Engineer: The target is 2-C-methyl-D-erythritol 2,4-cyclodiphosphate synthase from Thermotogaceae: MNLRVGIGTDRHALKKPGKMVLGGVVVSEEVGLKGHSDADVVCHALIDALLGAAALGDIGEYFDQSERWRNASSLVMLKRMRDLLVEKGWTIVNVDVTVTCGAVKLSPFRERMVETLANSLGIDKDSVNVKFKTANNLGFEASEGASAIAVCLISRSSSG

The starting minibinder is: NEPTVSSLLDLMWDGVEENGYKFSDEEKKLLAEIEAKYVQGNDAEAKRLILILIRKMRARAAAQ

In silico complex, binder last:
Amino acid sequence: MNLRVGIGTDRHALKKPGKMVLGGVVVSEEVGLKGHSDADVVCHALIDALLGAAALGDIGEYFDQSERWRNASSLVMLKRMRDLLVEKGWTIVNVDVTVTCGAVKLSPFRERMVETLANSLGIDKDSVNVKFKTANNLGFEASEGASAIAVCLISRSSSG
Amino acid sequence: NEPTVSSLLDLMWDGVEENGYKFSDEEKKLLAEIEAKYVQGNDAEAKRLILILIRKMRARAAAQ
């Protein structure tokens, strides 16, 4: 069994007014995050982690600014990344995400995020975890933006 | 071999880019539904809907 670990990060500034999507779930209709896509820092951090684990480069190599990706939801991008890993013989074992955001109380959305991410990744929801931090009124994430850190484990068996 | 959802989406987008195709409002709604089924892991329904979208696109292009 060949095991690989990946880590990914992303952050985006707040946009008011706006809609915030995290882990594929709308968590606010009043404040959002600035970006070209839906600015879903959770999905982007996960894509970054998966690329790292598979040693496949970075997100810009796979998701350019063309019409194909400019308006795509980040969940679609995440699913396409999962499909690429499967095509290369990888299995996603588990993922763990920490989201830091002071602007929106995120705990009510955890279960929906876990289910949405698990479906997109094609893994059991018990293999997906999402954790939240409020930034304790400190720094960028307290009032100016949101960030995510994602870790993943992937595996590949020996081929016969 | 049976095509994957990803390969059908690439076929559709390749056609869009090659021909400068512009989606109708109905086609945009269908694409959104396809993407939802794809994300949910309902590959069978996603594939069925992509094939319908591609046929609609080809019919409109041929009618020009």

Every structure and every effect on binding here comes from computation, not experiment.

Take Asp10Val + Asp14Glu in the binder's first helix. Asp10 forms salt bridges with target Arg68 and Arg80, and Asp14 with Arg68. Does this compromise predicted binding relative to the starting design, our reference?

Analyst: Yes, severely, and no reliable complex emerges. Glutamate keeps its charge while valine cannot pair with arginine, so position 10 is the likelier cause, though the substitutions are not separated.

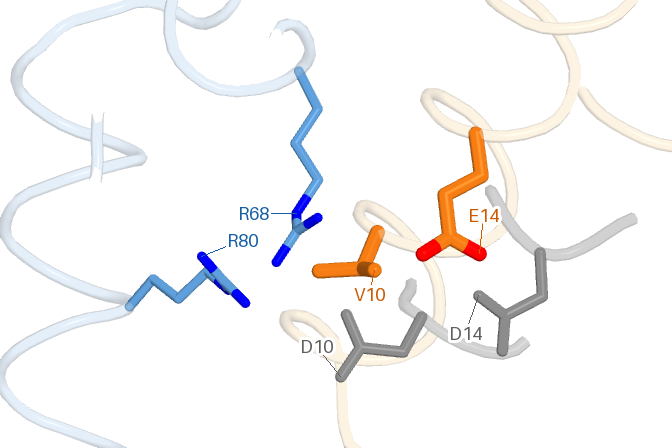
Asp10Val + Asp14Glu by target Arg68 and Arg80, with old side chains gray, new ones orange and target residues blue. Only one of the repeated predictions is pictured each time, with dashes for its possible hydrogen bonds; only those that persist from model to model count as bonds in the text.

Engineer: Binder Ser6 lies against target Arg80 and hydrogen-bonds to Asp83, while Val39, in the second helix, rests on target Leu75 and Val76. Tell me plainly whether Ser6Ala + Val39Ala helps or harms predicted binding.

Analyst: It helps greatly and becomes the reference. Ala6 still meets Arg80, without the hydrogen bond. Ala39 keeps the hydrophobic contacts and adds a backbone hydrogen bond to target Ser120. Smaller side chains may let the helices sit closer, but neither can be credited alone.

The gain comes despite binder Asp14 and Glu17 losing their salt bridges to target Arg68, binder Tyr38 losing a backbone hydrogen bond to target Lys79, and binder Asp43 nearing the like-charged target Asp83.

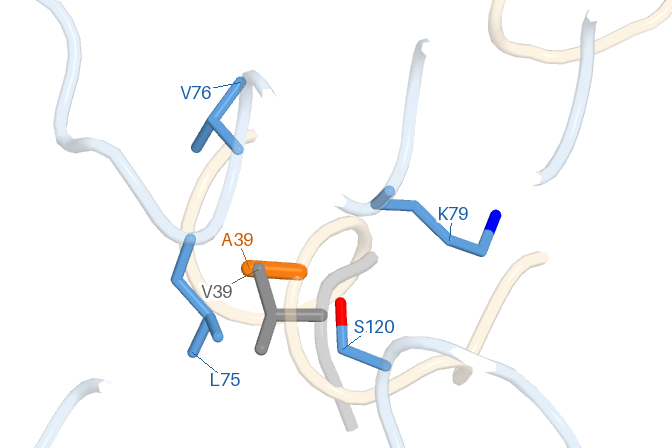
Val39Ala with target Leu75, Val76, Lys79 and Ser120.

Engineer: Binder Asp10 still bridges target Arg68 and Arg80. Is the Asp10Tyr variant a weaker or stronger partner in the model?

Analyst: Much weaker, it appears, with no dependable pose. Tyrosine can stack against arginine, but here a bulky neutral ring seems a poor replacement for a compact negative charge.

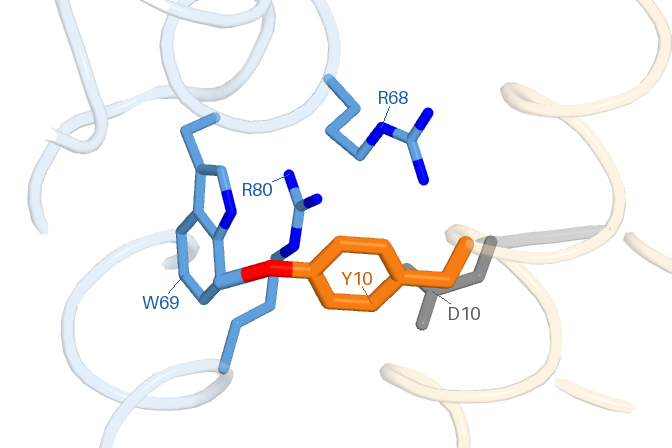
Asp10Tyr with target Arg68, Trp69 and Arg80.

Engineer: Binder Gly41, in a loop, just grazes target Lys79 and Asn119. Does Gly41Glu compromise predicted binding?

Analyst: Yes, badly, and the binder's placement becomes uncertain. Glutamate might have paired with the lysine, but the loop may need a backbone shape that only glycine adopts easily, or lack room for a side chain.

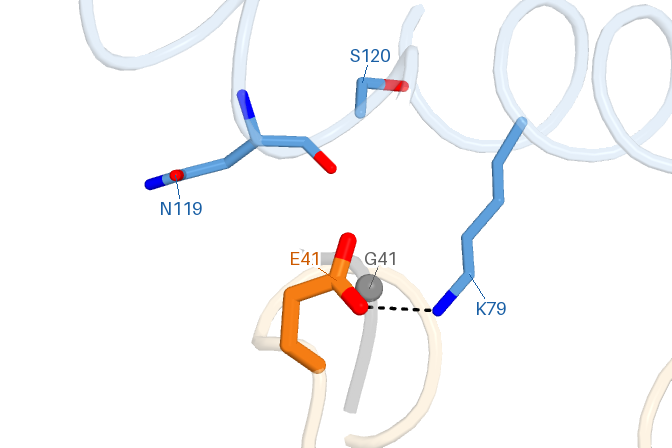
Gly41Glu with target Lys79, Asn119 and Ser120.

Engineer: In the first helix, binder Leu9 brushes target Arg68 and Val16 brushes target Glu67. Does Leu9Trp + Val16Asn help or harm computed binding?

Analyst: It harms it greatly, leaving no trustworthy complex. Such light contacts explain little. Tryptophan's bulk or asparagine's polarity could disturb the binder's own helix packing.

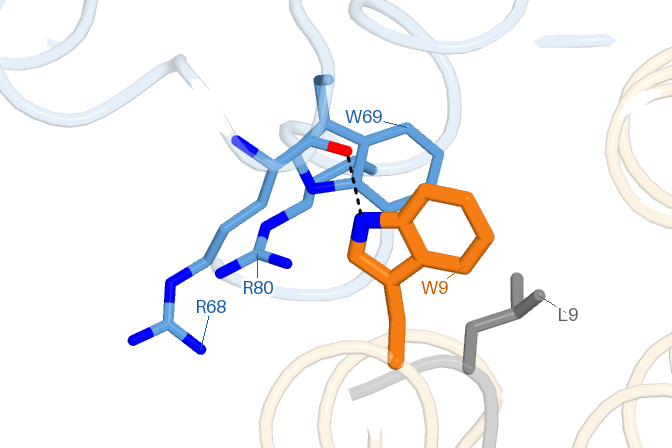
Leu9Trp with target Arg68, Trp69 and Arg80.

Engineer: Binder Tyr38 lies across target Val76, Lys79, Arg80 and Asp83, hydrogen-bonding to the last. Ala39 sits on target Leu75 and Val76, its backbone bonded to Ser120. Is Tyr38Gln + Ala39Trp predicted to be weaker or stronger?

Analyst: Far weaker, and the model cannot settle on a pose. Glutamine gives up the broad aromatic surface, and tryptophan probably overfills alanine's space. Either could be enough.

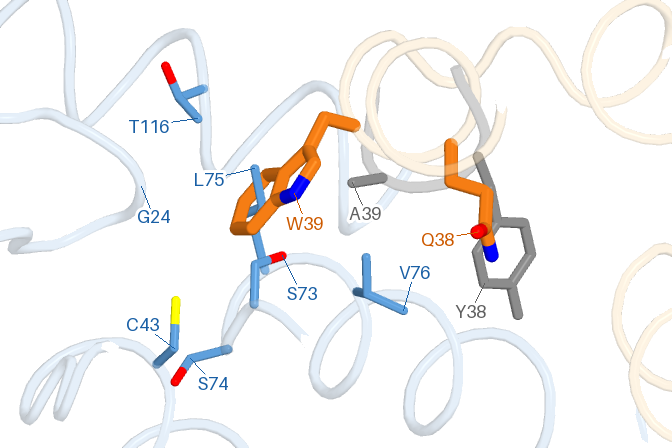
Tyr38Gln + Ala39Trp laid onto the earlier design's pose, with target residues including Ser74, Leu75, Val76 and Thr116.

Engineer: Binder Ile34, in the second helix, has no lasting contact with the target. Does Ile34Thr compromise predicted binding?

Analyst: No, it's an improvement, and the new reference. Thr34 also stays off the target, and neighbouring Glu35 loosens its contact with target Val76. The contacts don't explain the gain.

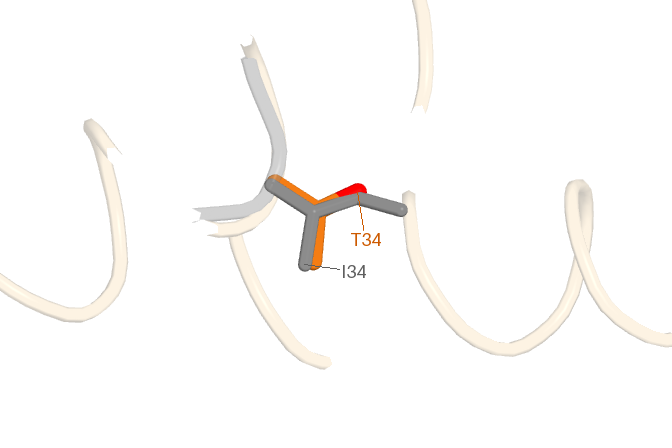
Ile34Thr, with no target residue close enough to draw.

Engineer: Binder Lys37, on that helix, also has no regular partner on the target. Does Lys37Tyr help or harm in the prediction?

Analyst: Neither, really, so the reference stays. Tyr37 finds no partner either, though binder Glu35 settles back against target Val76. An aromatic ring presumably adds little when it has nothing to lie on.

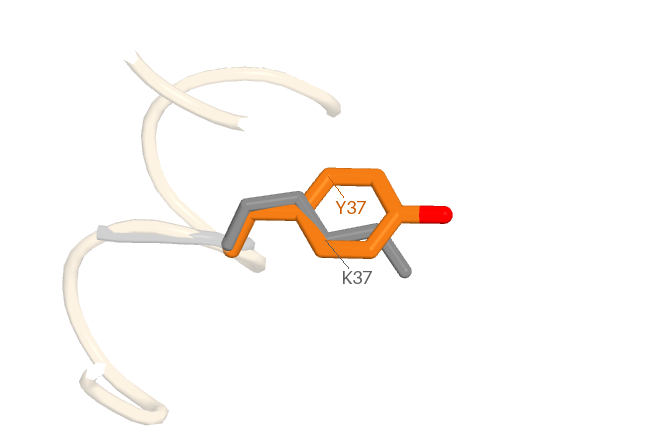
Lys37Tyr, with no target residue within drawing range.

Engineer: Binder Glu2 is in the loop at the chain's start, with no steady hold on the target. Is Glu2Pro expected to make a weaker or stronger partner?

Analyst: Apparently neither, and it isn't kept. Pro2 also stays clear of the target. Proline's rigid backbone is probably harmless ahead of the helix.

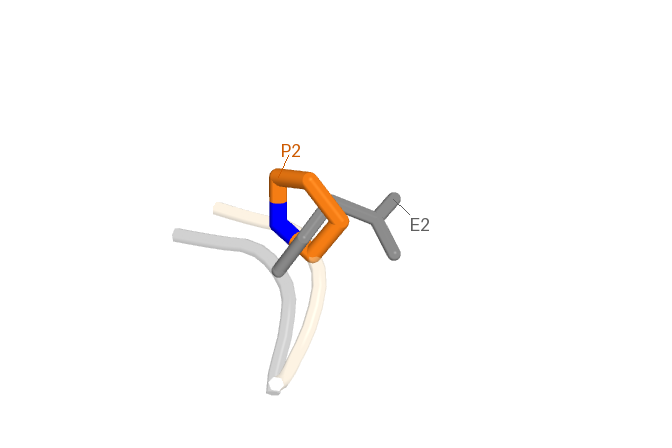
Glu2Pro, with no target residue near enough to show.

Engineer: Binder Gln40, ending the second helix, lightly touches target Asn119 and Ser120. Does Gln40Ser compromise modelled binding?

Analyst: No, it about matches the reference, which stands. Ser40 grazes only Asn119, and binder Glu35 again rests on target Val76. Glutamine's extra reach seems to contribute little.

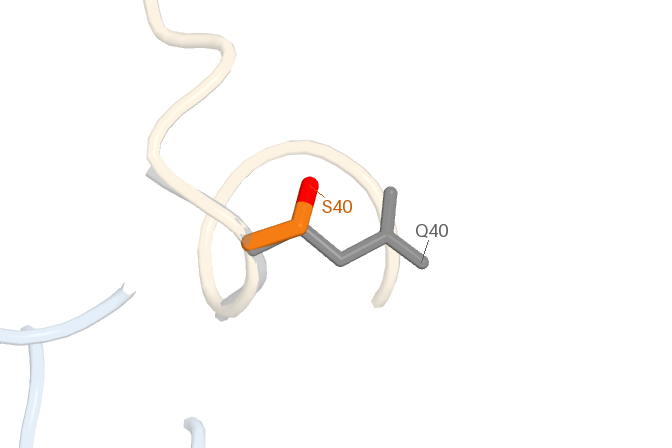
Gln40Ser, shown without any target residues.

Engineer: Binder Trp13, in the first helix, leans on target Glu67 and Arg68. Tell me whether Trp13Phe helps or harms predicted binding.

Analyst: It harms it. Phe13 keeps Arg68 but loses Glu67. The larger indole ring probably spans both long side chains in a way phenylalanine cannot.

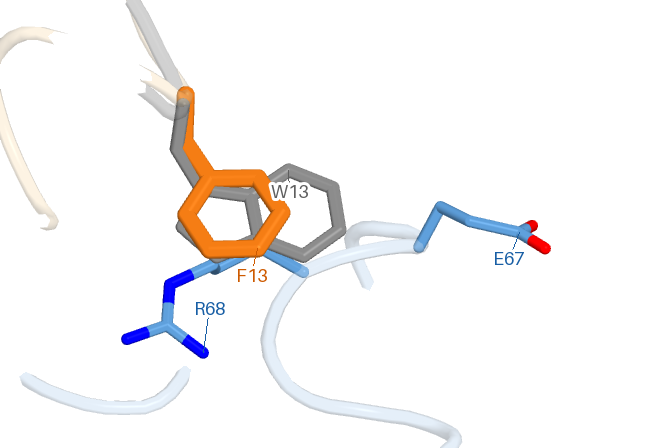
Trp13Phe with target Glu67 and Arg68.

Engineer: Back to binder Asp10, paired with target Arg68 and Arg80. Is Asp10Gln weaker or stronger in the model?

Analyst: Weaker, it appears. Gln10 hydrogen-bonds to Arg68, but the salt bridges are gone. That polar contact may be why a pose survives here and not in the valine and tyrosine designs. All three suggest that this site wants negative charge.

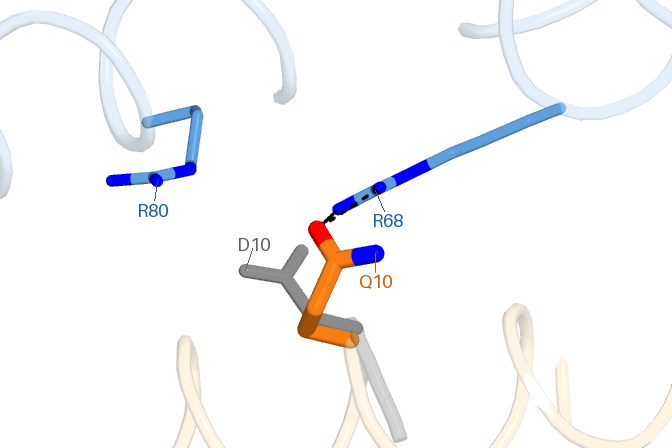
Asp10Gln with target Arg68 and Arg80.

Engineer: Binder Tyr38 covers target Val76, Lys79, Arg80 and Asp83. Does Tyr38Asp compromise predicted binding?

Analyst: Yes, heavily, with no credible pose left. The nearby lysine and arginine might seem to invite an acid, but tyrosine probably works by covering valine and their hydrocarbon stems. Aspartate loses that surface and may also repel Asp83.

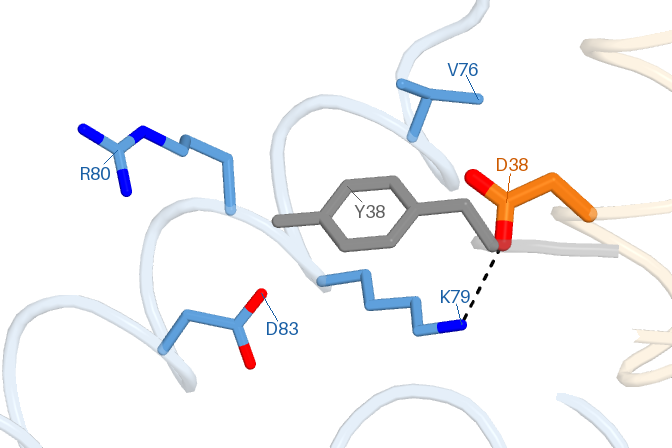
Tyr38Asp with target Val76, Lys79, Arg80 and Asp83.

Engineer: Binder Glu35 now only skims target Val76, beside the patch under Tyr38. Does Glu35Arg + Tyr38Gln help or harm computed binding?

Analyst: It harms it greatly, and no convincing complex forms. Losing the ring is the common thread with the other position 38 designs, though arginine could also be repelled by this basic stretch of the target.

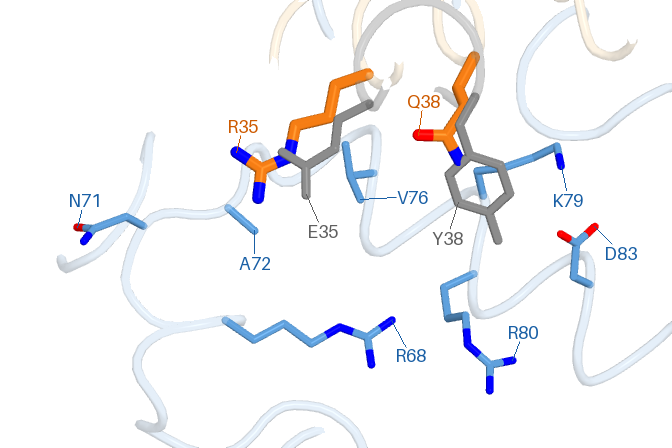
Glu35Arg + Tyr38Gln laid onto the earlier design's pose, with target residues including Arg68, Val76, Lys79, Arg80 and Asp83.

Engineer: Asp10Gln + Tyr38Glu changes both the binder's link to target Arg68 and Arg80 and its ring over Val76, Lys79, Arg80 and Asp83. Is the predicted partner weaker or stronger?

Analyst: Far weaker, with no reliable placement. Asp10Gln alone costs less and keeps a pose, so Tyr38Glu likely adds to the damage. A longer acid seems no substitute for the ring either.

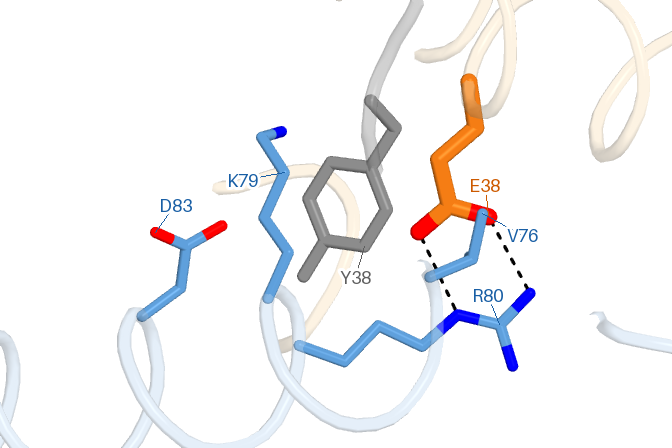
Tyr38Glu with target Val76, Lys79, Arg80 and Asp83.

Engineer: Binder Ala39 nestles against target Leu75 and Val76, with its backbone bonded to Ser120. Does Ala39Asp compromise predicted binding?

Analyst: Yes, drastically, and the pose becomes unreliable. Pressing a charge against hydrophobic side chains is probably costly. Together with the valine and tryptophan designs, this suggests a tight site suited to something small and nonpolar.

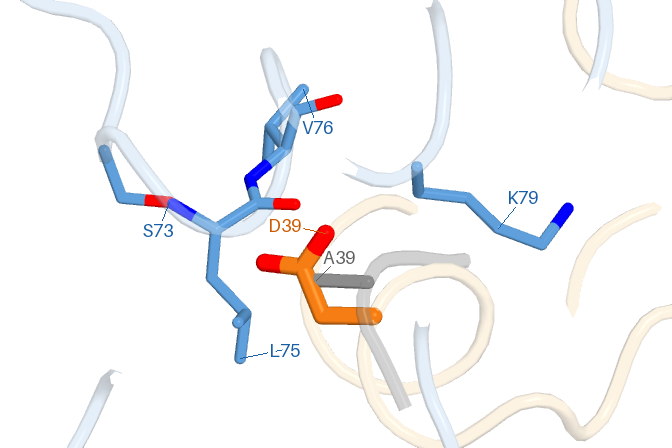
Ala39Asp laid onto the earlier design's pose, with target Ser73, Leu75, Val76 and Lys79.

Engineer: Binder Leu11 and Glu18, in the first helix, make no consistent target contact. Does Leu11Ala + Glu18Lys help or harm predicted binding?

Analyst: It helps, and becomes the reference. Neither new residue engages the target, so the contacts offer no explanation. Helix stability or overall charge might matter, but the two substitutions can't be told apart.

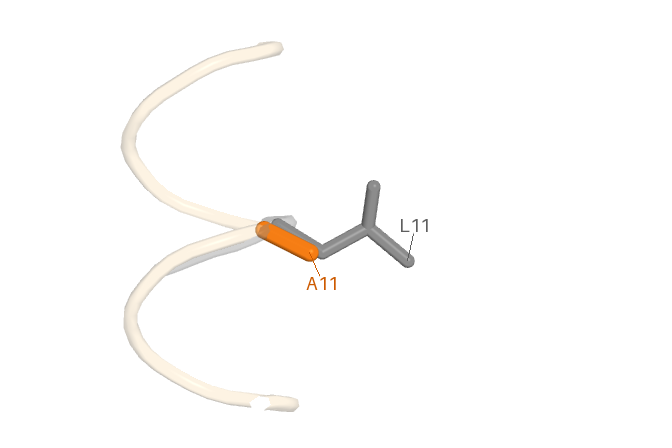
Leu11Ala, with no target residue close enough to draw.

Engineer: Which design is best overall?

Analyst: That one, carrying Ser6Ala + Leu11Ala + Glu18Lys + Ile34Thr + Val39Ala. Its interface is modelled with confidence, and its predicted binding is far better than the start's. Its sequence is: NEPTVASLLDAMWDGVEKNGYKFSDEEKKLLAETEAKYAQGNDAEAKRLILILIRKMRARAAAQ

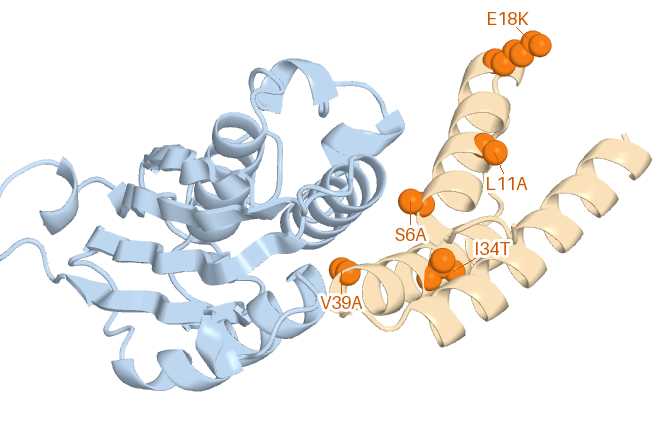
The final complex, with the target pale blue, the binder pale orange and side chains that differ from the start as orange spheres.

Engineer: What does this target want from a binder?

Analyst: On the binder's first helix, the predictions favor aspartate at 10 to bridge target Arg68 and Arg80, and tryptophan at 13 to cover target Glu67 and Arg68. On the second, they favor tyrosine at 38, spread over target Val76, Lys79, Arg80 and Asp83 and hydrogen-bonded to the last.

They also favor alanine at 39, against target Leu75 and Val76, and at 6, against target Arg80 and Asp83, although those benefits appear only as a pair. Glycine is preferred to glutamate at binder position 41. Binder Asp43 pairs with target Lys79 but sits near Asp83, and its value is untested. Positions away from the interface can matter too, for reasons the contacts don't reveal.

The predictions argue against removing the charge at binder position 10, shrinking the ring at 13, replacing the ring at 38 with an acid or amide, and putting charge, or probably bulk, at 39.